Student: What is the target?

Tutor: A HicA family toxin from a bacterial toxin-antitoxin module, or possibly one domain of it.

Student: The target sequence is: MPVSGKEFCRVLSQNGWYLARVSGSHHIYKHEDLNKIATIPIHGSRDLRYGTYKKLLKDTGLTEDDF
The starting nanobody is: QVQLVETGGGLVQPGGSLRLSCTASGFTSKYKFLTWYRQAPGKQRELVAVIVRNVDLTNYTDSVRGRFTISRDNTKNMVYLQMNSLKPEDTAVYYCNVRGHDSWGQGTQVTVSS

Structure prediction before any mutation:
Amino acid sequence: MPVSGKEFCRVLSQNGWYLARVSGSHHIYKHEDLNKIATIPIHGSRDLRYGTYKKLLKDTGLTEDDF
Amino acid sequence: QVQLVETGGGLVQPGGSLRLSCTASGFTSKYKFLTWYRQAPGKQRELVAVIVRNVDLTNYTDSVRGRFTISRDNTKNMVYLQMNSLKPEDTAVYYCNVRGHDSWGQGTQVTVSS
């Protein structure tokens, strides 16, 4: 089930990702070991759109069990 | 308990190949980042390669990119490091670990020398 962008970011931070910058509503995270970025749309407490949520799971290596 | 056993090291000529294996058992699902590190004499331990347990995301330190390949077999709790085109500067003790785990195995010695 999708979570909010804020919740996604909080869990990212627990998994070696750090906030590198903010661009508008987009929070851009980098991973210490993977040398990868992830861009998380933040719209208050609203849940991520399903497609965005699934893409972010795939791009970051997080799974549904992390939430 | 997490258990880490590295094997596959040895002596090889420059340009040669070795495949390292790591048995990595006792990890819960929170341990997502499987890693190989190395430590050369007189140097600090450095990251060599990382693979995410459940998806095909990998990264390599620049000095090994294109020559080393990390892989995994989750059904056997194995992590591998295929090392091709070996150079003398790859000489080190190689360790596997998971991000967030504070204990280390004995490692496996790789020596690249003519």
């Amino acid at each position: 089930m999708p979570v909010s962008g804020k919740e996604f970011c909080r869990v990212l931070s627990q998994n070696g990702w750090y906030l590198a910058r903010v661009s508008g509503s987009h929070h851009i995270y980098k991973h210490e070991d993977l040398n990868k970025i992830a861009t998380i749309p933040i719209h208050g407490s609203r849940d991520l759109r399903y497609g965005t949520y699934k893409k972010l799971l795939k791009d970051t290596g997080l799974t549904e069990d992390d939430f | 308990q997490v258990q880490l056993v590295e094997t596959g090291g040895g002596l090889v000529q420059p340009g040669g190949s070795l495949r390292l294996s790591c048995t990595a058992s006792g990890f819960t699902s929170k341990y997502k980042f499987l890693t190989w590190y190395r430590q050369a004499p007189g140097k600090q331990r450095e990251l060599v390669a990382v693979i995410v347990r459940n998806v095909d995301l990998t990264n390599y330190t620049d000095s090994v990119r294109g020559r080393f390949t990390i892989s995994r077999d989750n059904t056997k709790n194995m992590v591998y490091l295929q090392m091709n085109s070996l150079k003398p500067e790859d000489t080190a003790v190689y360790y596997c670990n998971v991000r967030g785990h504070d204990s280390w195995g004995q490692g496996t010695q790789v020596t690249v020398s003519s």
Where do they meet?

Tutor: Numbering each chain sequentially, the site joins the target's His31 to Leu34 stretch, a helix end at Asn15, and the segment from Thr60 to Asp66. Its nonpolar Leu34 is flanked by acidic residues, and all three binder CDRs reach the site. Every structure and binding effect here is a computed prediction, not a measurement.

Student: Suppose I introduce F33I, V55P and N59S. What happens to binding?

Tutor: Predicted binding decreases. In the binder, Phe33 lay against target Asn15, His31 and Leu34, Asn59 hydrogen-bonded to the target's Asp33 backbone, and Val55 only grazed the surface. The mutant has no reliable pose, and no single mutation can be blamed.

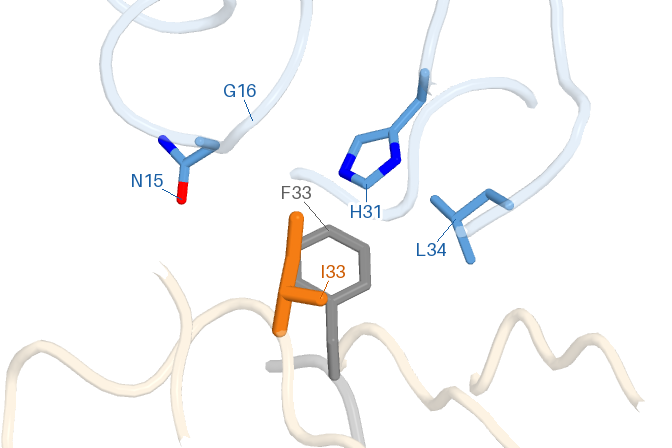
F33I near target Asn15, His31 and Leu34, with the old side chain gray, the new one orange and target residues blue. Each close-up shows one of several predicted models, with close polar atoms joined by dashes; a bond that most other predictions lack is treated as absent in the text.

Student: Is the binder improved by V50H and N59R?

Tutor: It appears not; predicted binding worsens. Binder Val50 and Asn59 both met target Asp33 and Leu34. Larger polar replacements may crowd that leucine, though the mutant's placement is too uncertain to tell.

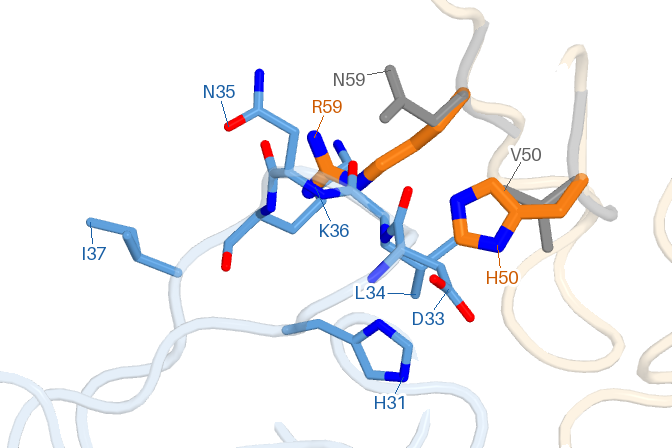
V50H and N59R overlaid on the earlier pose, near target Asp33 and Leu34.

Student: Claim: the K32E, F33S mutant and the best design so far bind about equally. True or false?

Tutor: False; it is predicted to bind worse, with no dependable pose. Binder Lys32 formed a salt bridge with target Asp66, which glutamate could repel, and serine cannot cover the surface that the Phe33 ring did.

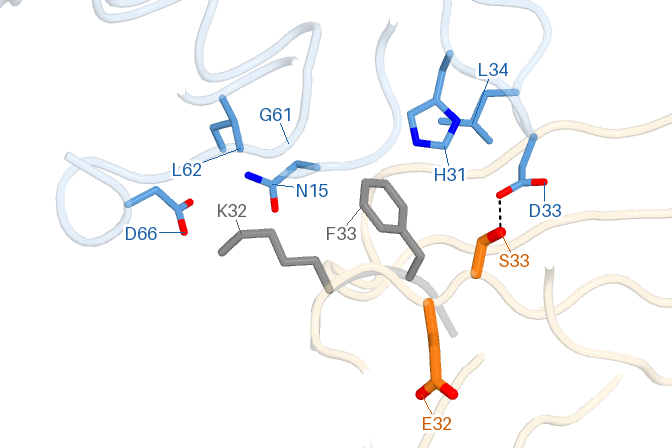
K32E and F33S near target Asn15, Leu34 and Asp66.

Student: What does N59I do alone?

Tutor: Predicted binding decreases, and the pose becomes uncertain. Isoleucine might still touch target Leu34, but its side chain cannot hydrogen-bond to the target's Asp33 backbone. I infer that this bond helps position CDR2.

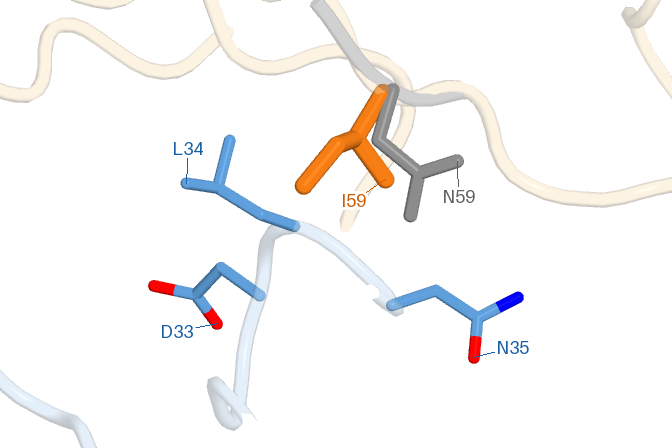
N59I overlaid on the earlier pose, near target Asp33, Leu34 and Asn35.

Student: Do V52I, L57E and R99D improve it?

Tutor: It appears not; modelled binding worsens, with no clear placement. Binder Val52 touched target Leu34, and Leu57 touched target Thr60. Binder Arg99 formed salt bridges with target Glu32 and Asp33, so an aspartate there could face like charges.

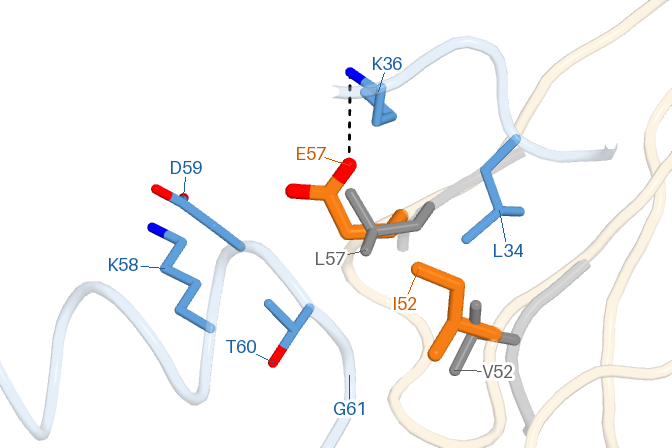
V52I and L57E near target Leu34, Lys36 and Thr60.

Student: True or false: L57F with R99P leaves binding about equal?

Tutor: False; binding is predicted to be worse. Proline cannot make binder Arg99's salt bridges and constrains CDR3, while phenylalanine puts more bulk beside target Thr60. Without a trustworthy pose, either could be responsible.

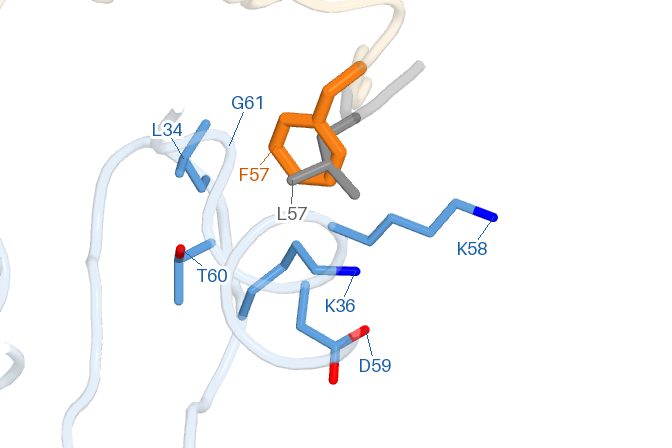
L57F near target Leu34, Lys36 and Thr60.

Student: What happens with K32N, V52S and R99Y?

Tutor: Predicted binding increases greatly, and this becomes the best design so far. Binder Asn32 replaces lysine's salt bridge with hydrogen bonds to target Asp66 and the Gly61 backbone. Tyr99 gives up arginine's salt bridges but lies against target Asn15, Gly16 and His31 and hydrogen-bonds to Asp33. Ser52 loses valine's contact with target Leu34 and just brushes Gly61.

Nearby, binder Arg53 now hydrogen-bonds to target Thr63 and takes over the Asp66 salt bridge, while Phe33 trades target His31 for Gly61. The interface seems to have resettled, and the three mutations share the credit.

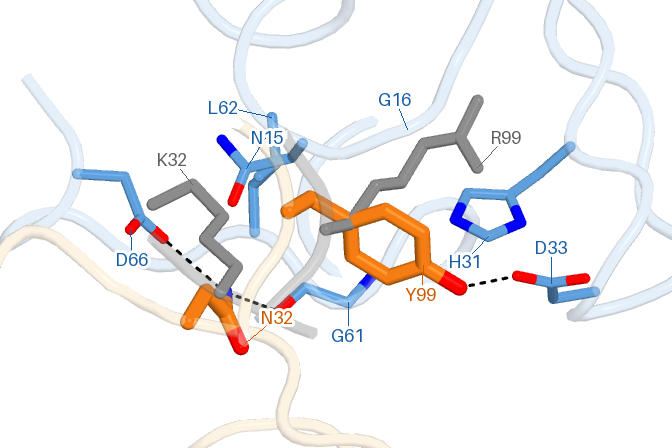
R99Y and K32N, with the old binder overlaid on the new pose, near target Asn15, His31, Asp33, Gly61 and Asp66.

Student: Is that design improved by S29K, R53Y and Y99R?

Tutor: It appears not; predicted binding is far worse, with no settled pose. Binder Ser29 only skimmed target Asp65 and Asp66, but the other mutations remove Arg53's charge pairing with that Asp66 and Tyr99's broad contact.

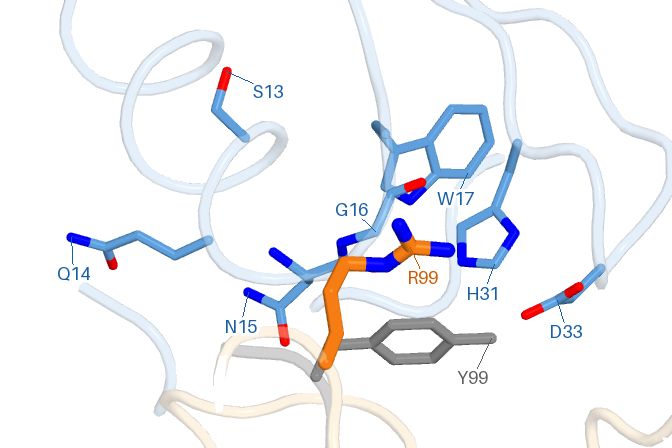
Y99R overlaid on the earlier pose, near target Asn15, Gly16, His31 and Asp33.

Student: Claim: T58I makes little difference. True or false?

Tutor: False; it is predicted to bind better and is carried forward. Neither threonine nor isoleucine at this CDR2 position touches the target consistently, so contacts don't explain the gain.

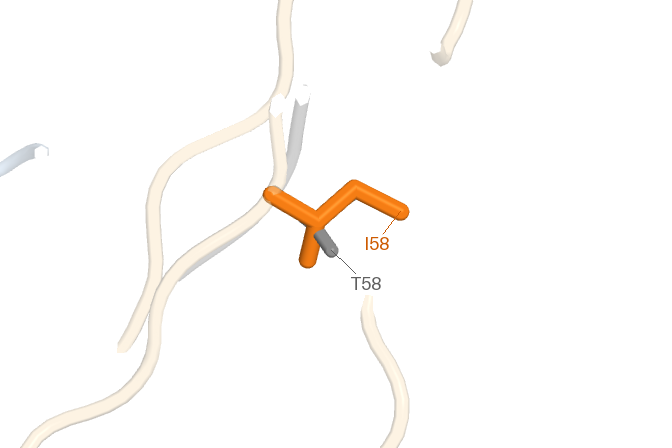
T58I, with no target residue close enough to be drawn.

Student: What happens if I introduce Y99W?

Tutor: Predicted binding decreases sharply. Tryptophan keeps target Asn15 and Gly16 and reaches Gln14, but loses His31 and the hydrogen bond to Asp33. Being aromatic seems insufficient; tyrosine's size and hydroxyl probably let it span both sides.

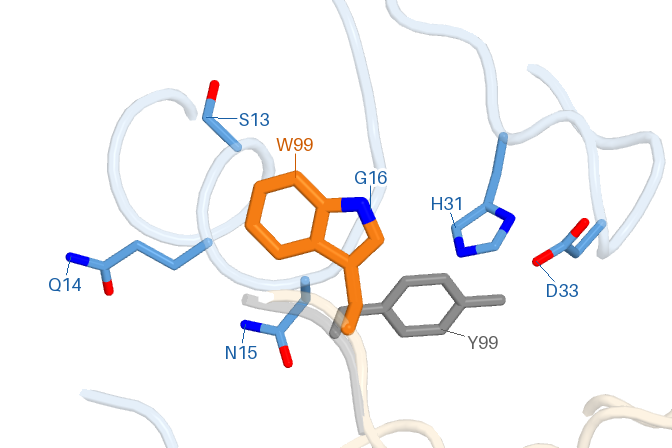
Y99W near target Gln14, Asn15, His31 and Asp33.

Student: Does Y99R alone improve it?

Tutor: It appears not; modelled binding is far worse. Arginine makes a salt bridge with target Asp33 and touches Gly16, but loses Asn15 and His31, and other contacts shift. This isolates position 99, suggesting that tyrosine's fit is worth more here than a charge pair.

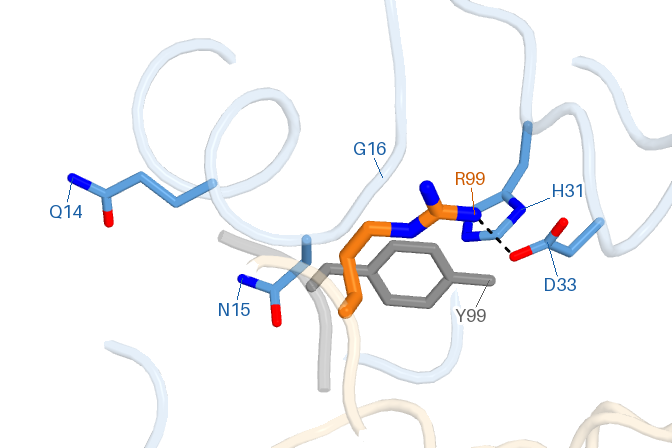
Y99R near target Asn15, Gly16, His31 and Asp33.

Student: True or false: the L57R, Y99K mutant binds about as well as the best design so far?

Tutor: False; it is predicted to bind far worse and cannot be placed reliably. Lysine lacks the ring and hydroxyl of binder Tyr99, while arginine brings charge to where Leu57 nestled against target Leu34, Thr60 and Gly61.

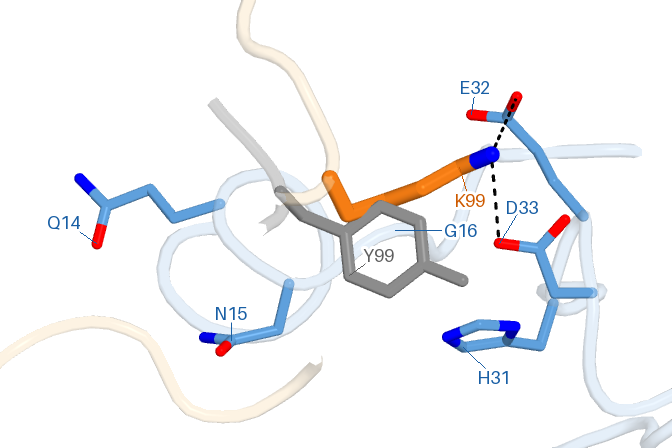
Y99K near target Asn15, His31, Glu32 and Asp33.

Student: What do N32F and S52N do?

Tutor: Predicted binding decreases greatly. Binder Phe32 touches target Asn15 and Asp66 but forfeits asparagine's hydrogen bonds. Binder Asn52 gains one to the target's Gly61 backbone, yet Arg53 loses its bond to target Thr63 and Leu57 leaves target Thr60. The new contacts apparently don't make up for the disturbed ones.

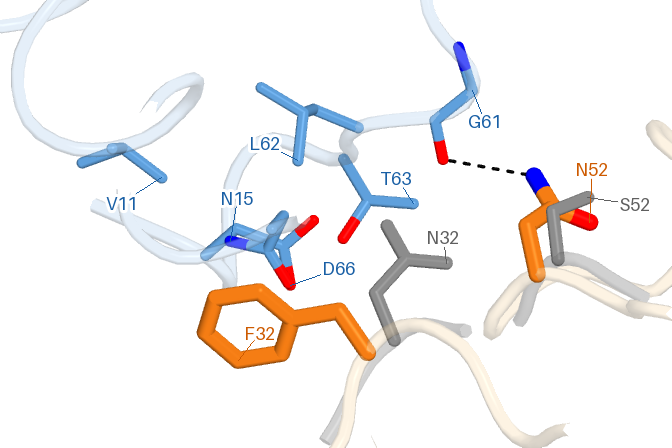
N32F and S52N near target Asn15, Gly61, Thr63 and Asp66.

Student: Is the binder improved by V55G and D56N?

Tutor: It appears so; predicted binding improves, and both mutations are kept. Binder Asp56 hardly reached the target, whereas Asn56 hydrogen-bonds to the target's Lys58 backbone. Binder Leu57 also gains target Lys36, and Arg53 settles against target Thr63. Position 55 makes no lasting contact either way, though glycine may help the loop turn. The two effects can't be separated.

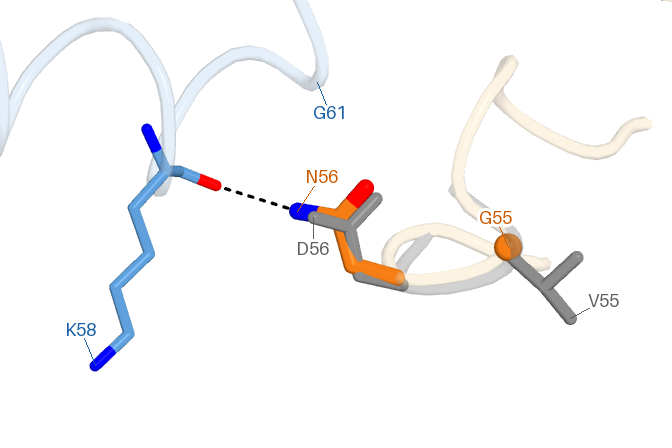
V55G and D56N near target Lys58 and Gly61.

Student: Claim: F33Q with L57V leaves binding about equal. True or false?

Tutor: False; predicted binding is far worse, with no credible pose. Binder Phe33 and Leu57 both touched target Leu34 and Gly61. Polar glutamine and shorter valine probably cover that shared patch poorly.

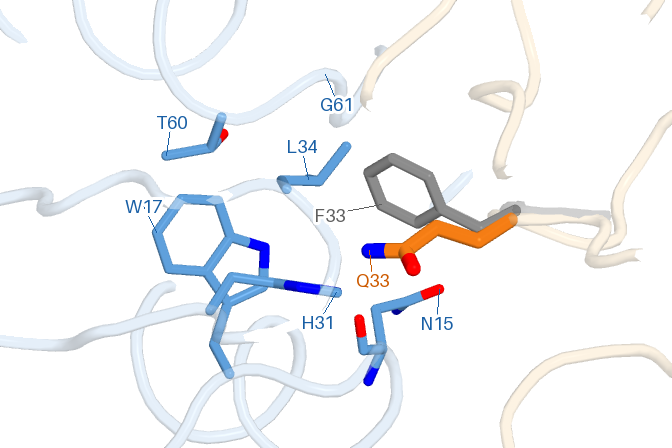
F33Q overlaid on the earlier pose, near target Asn15, Leu34 and Gly61.

Student: What happens with N54Y, N56Y and L57A?

Tutor: Predicted binding decreases steeply, and the placement is unclear. Binder Asn54 only grazed target Thr63, but the mutant also gives up Asn56's hydrogen-bonding amide and most of the Leu57 side chain, while adding bulky rings to the loop.

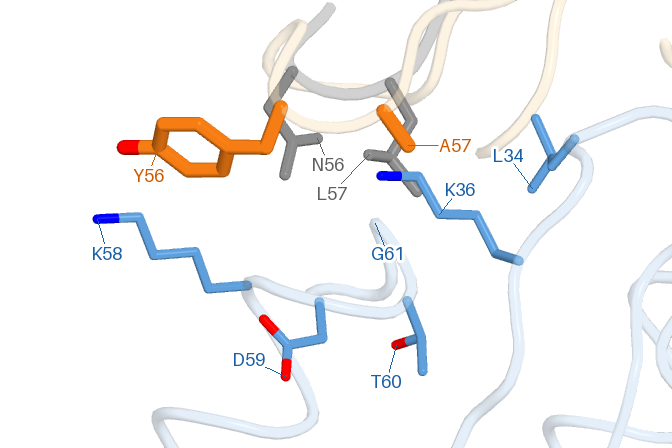
N56Y and L57A near target Leu34, Lys36, Lys58 and Thr60.

Student: Does N56L alone improve it?

Tutor: It appears not; computed binding is far worse. Leucine is close to asparagine in size, but loses the bond to the target's Lys58 backbone and makes no lasting contact. Binder Leu57 also loses target Lys36, while Asn32 picks up target Leu62. This suggests that the amide helps hold the loop in place.

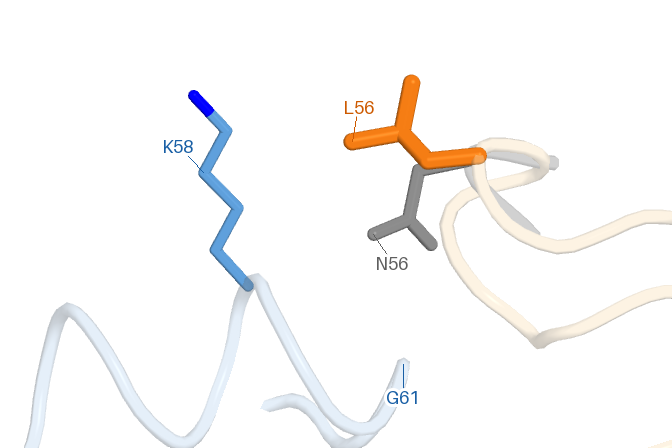
N56L near target Lys58 and Gly61.

Student: True or false: the S29A mutant and the best design so far bind about equally?

Tutor: True, about equally in the prediction, and the mutation is not kept. Binder Ser29 just brushed target Asp65 and Asp66, and alanine makes no consistent contact, so the hydroxyl seems to contribute little.

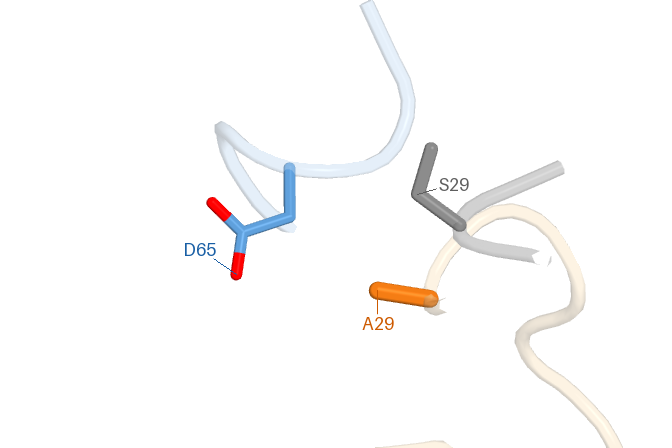
S29A near target Asp65.

Student: Which design comes out best overall?

Tutor: The one carrying K32N, V52S, V55G, D56N, T58I and R99Y. It is predicted to bind far better than the start, with a confidently modelled interface. Its sequence is: QVQLVETGGGLVQPGGSLRLSCTASGFTSKYNFLTWYRQAPGKQRELVAVISRNGNLINYTDSVRGRFTISRDNTKNMVYLQMNSLKPEDTAVYYCNVYGHDSWGQGTQVTVSS

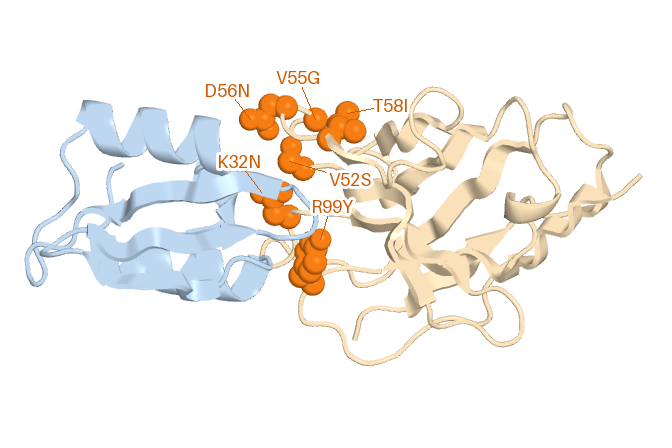
The final complex, with the target pale blue, the binder pale orange and side chains that differ from the start as orange spheres.

Student: What does this target want from a binder?

Tutor: The predictions favor nonpolar cover for target Leu34 and its surroundings, from binder Phe33, Val50 and Leu57, with framework Leu47 beside target Asp33. At binder position 99 they favor tyrosine, which spans target Asn15, Gly16 and His31 while hydrogen-bonding to Asp33.

Around that core, they favor asparagines at binder positions 32, 56 and 59, bonding to the target backbone at Gly61, Lys58 and Asp33 respectively, and binder Arg53 to engage target Thr63 and Asp66. The best design also has a small serine at 52, with Gly55 and Ile58 contributing indirectly if they act through loop shape.

The single mutations argue against tryptophan or arginine at 99, leucine at 56 and isoleucine at 59. Replacing binder Phe33 or Leu57 also looks risky, though those changes always came with others. Despite the site's acidic residues, adding positive charge is no shortcut: the predictions favor close fit and well-placed hydrogen bonds.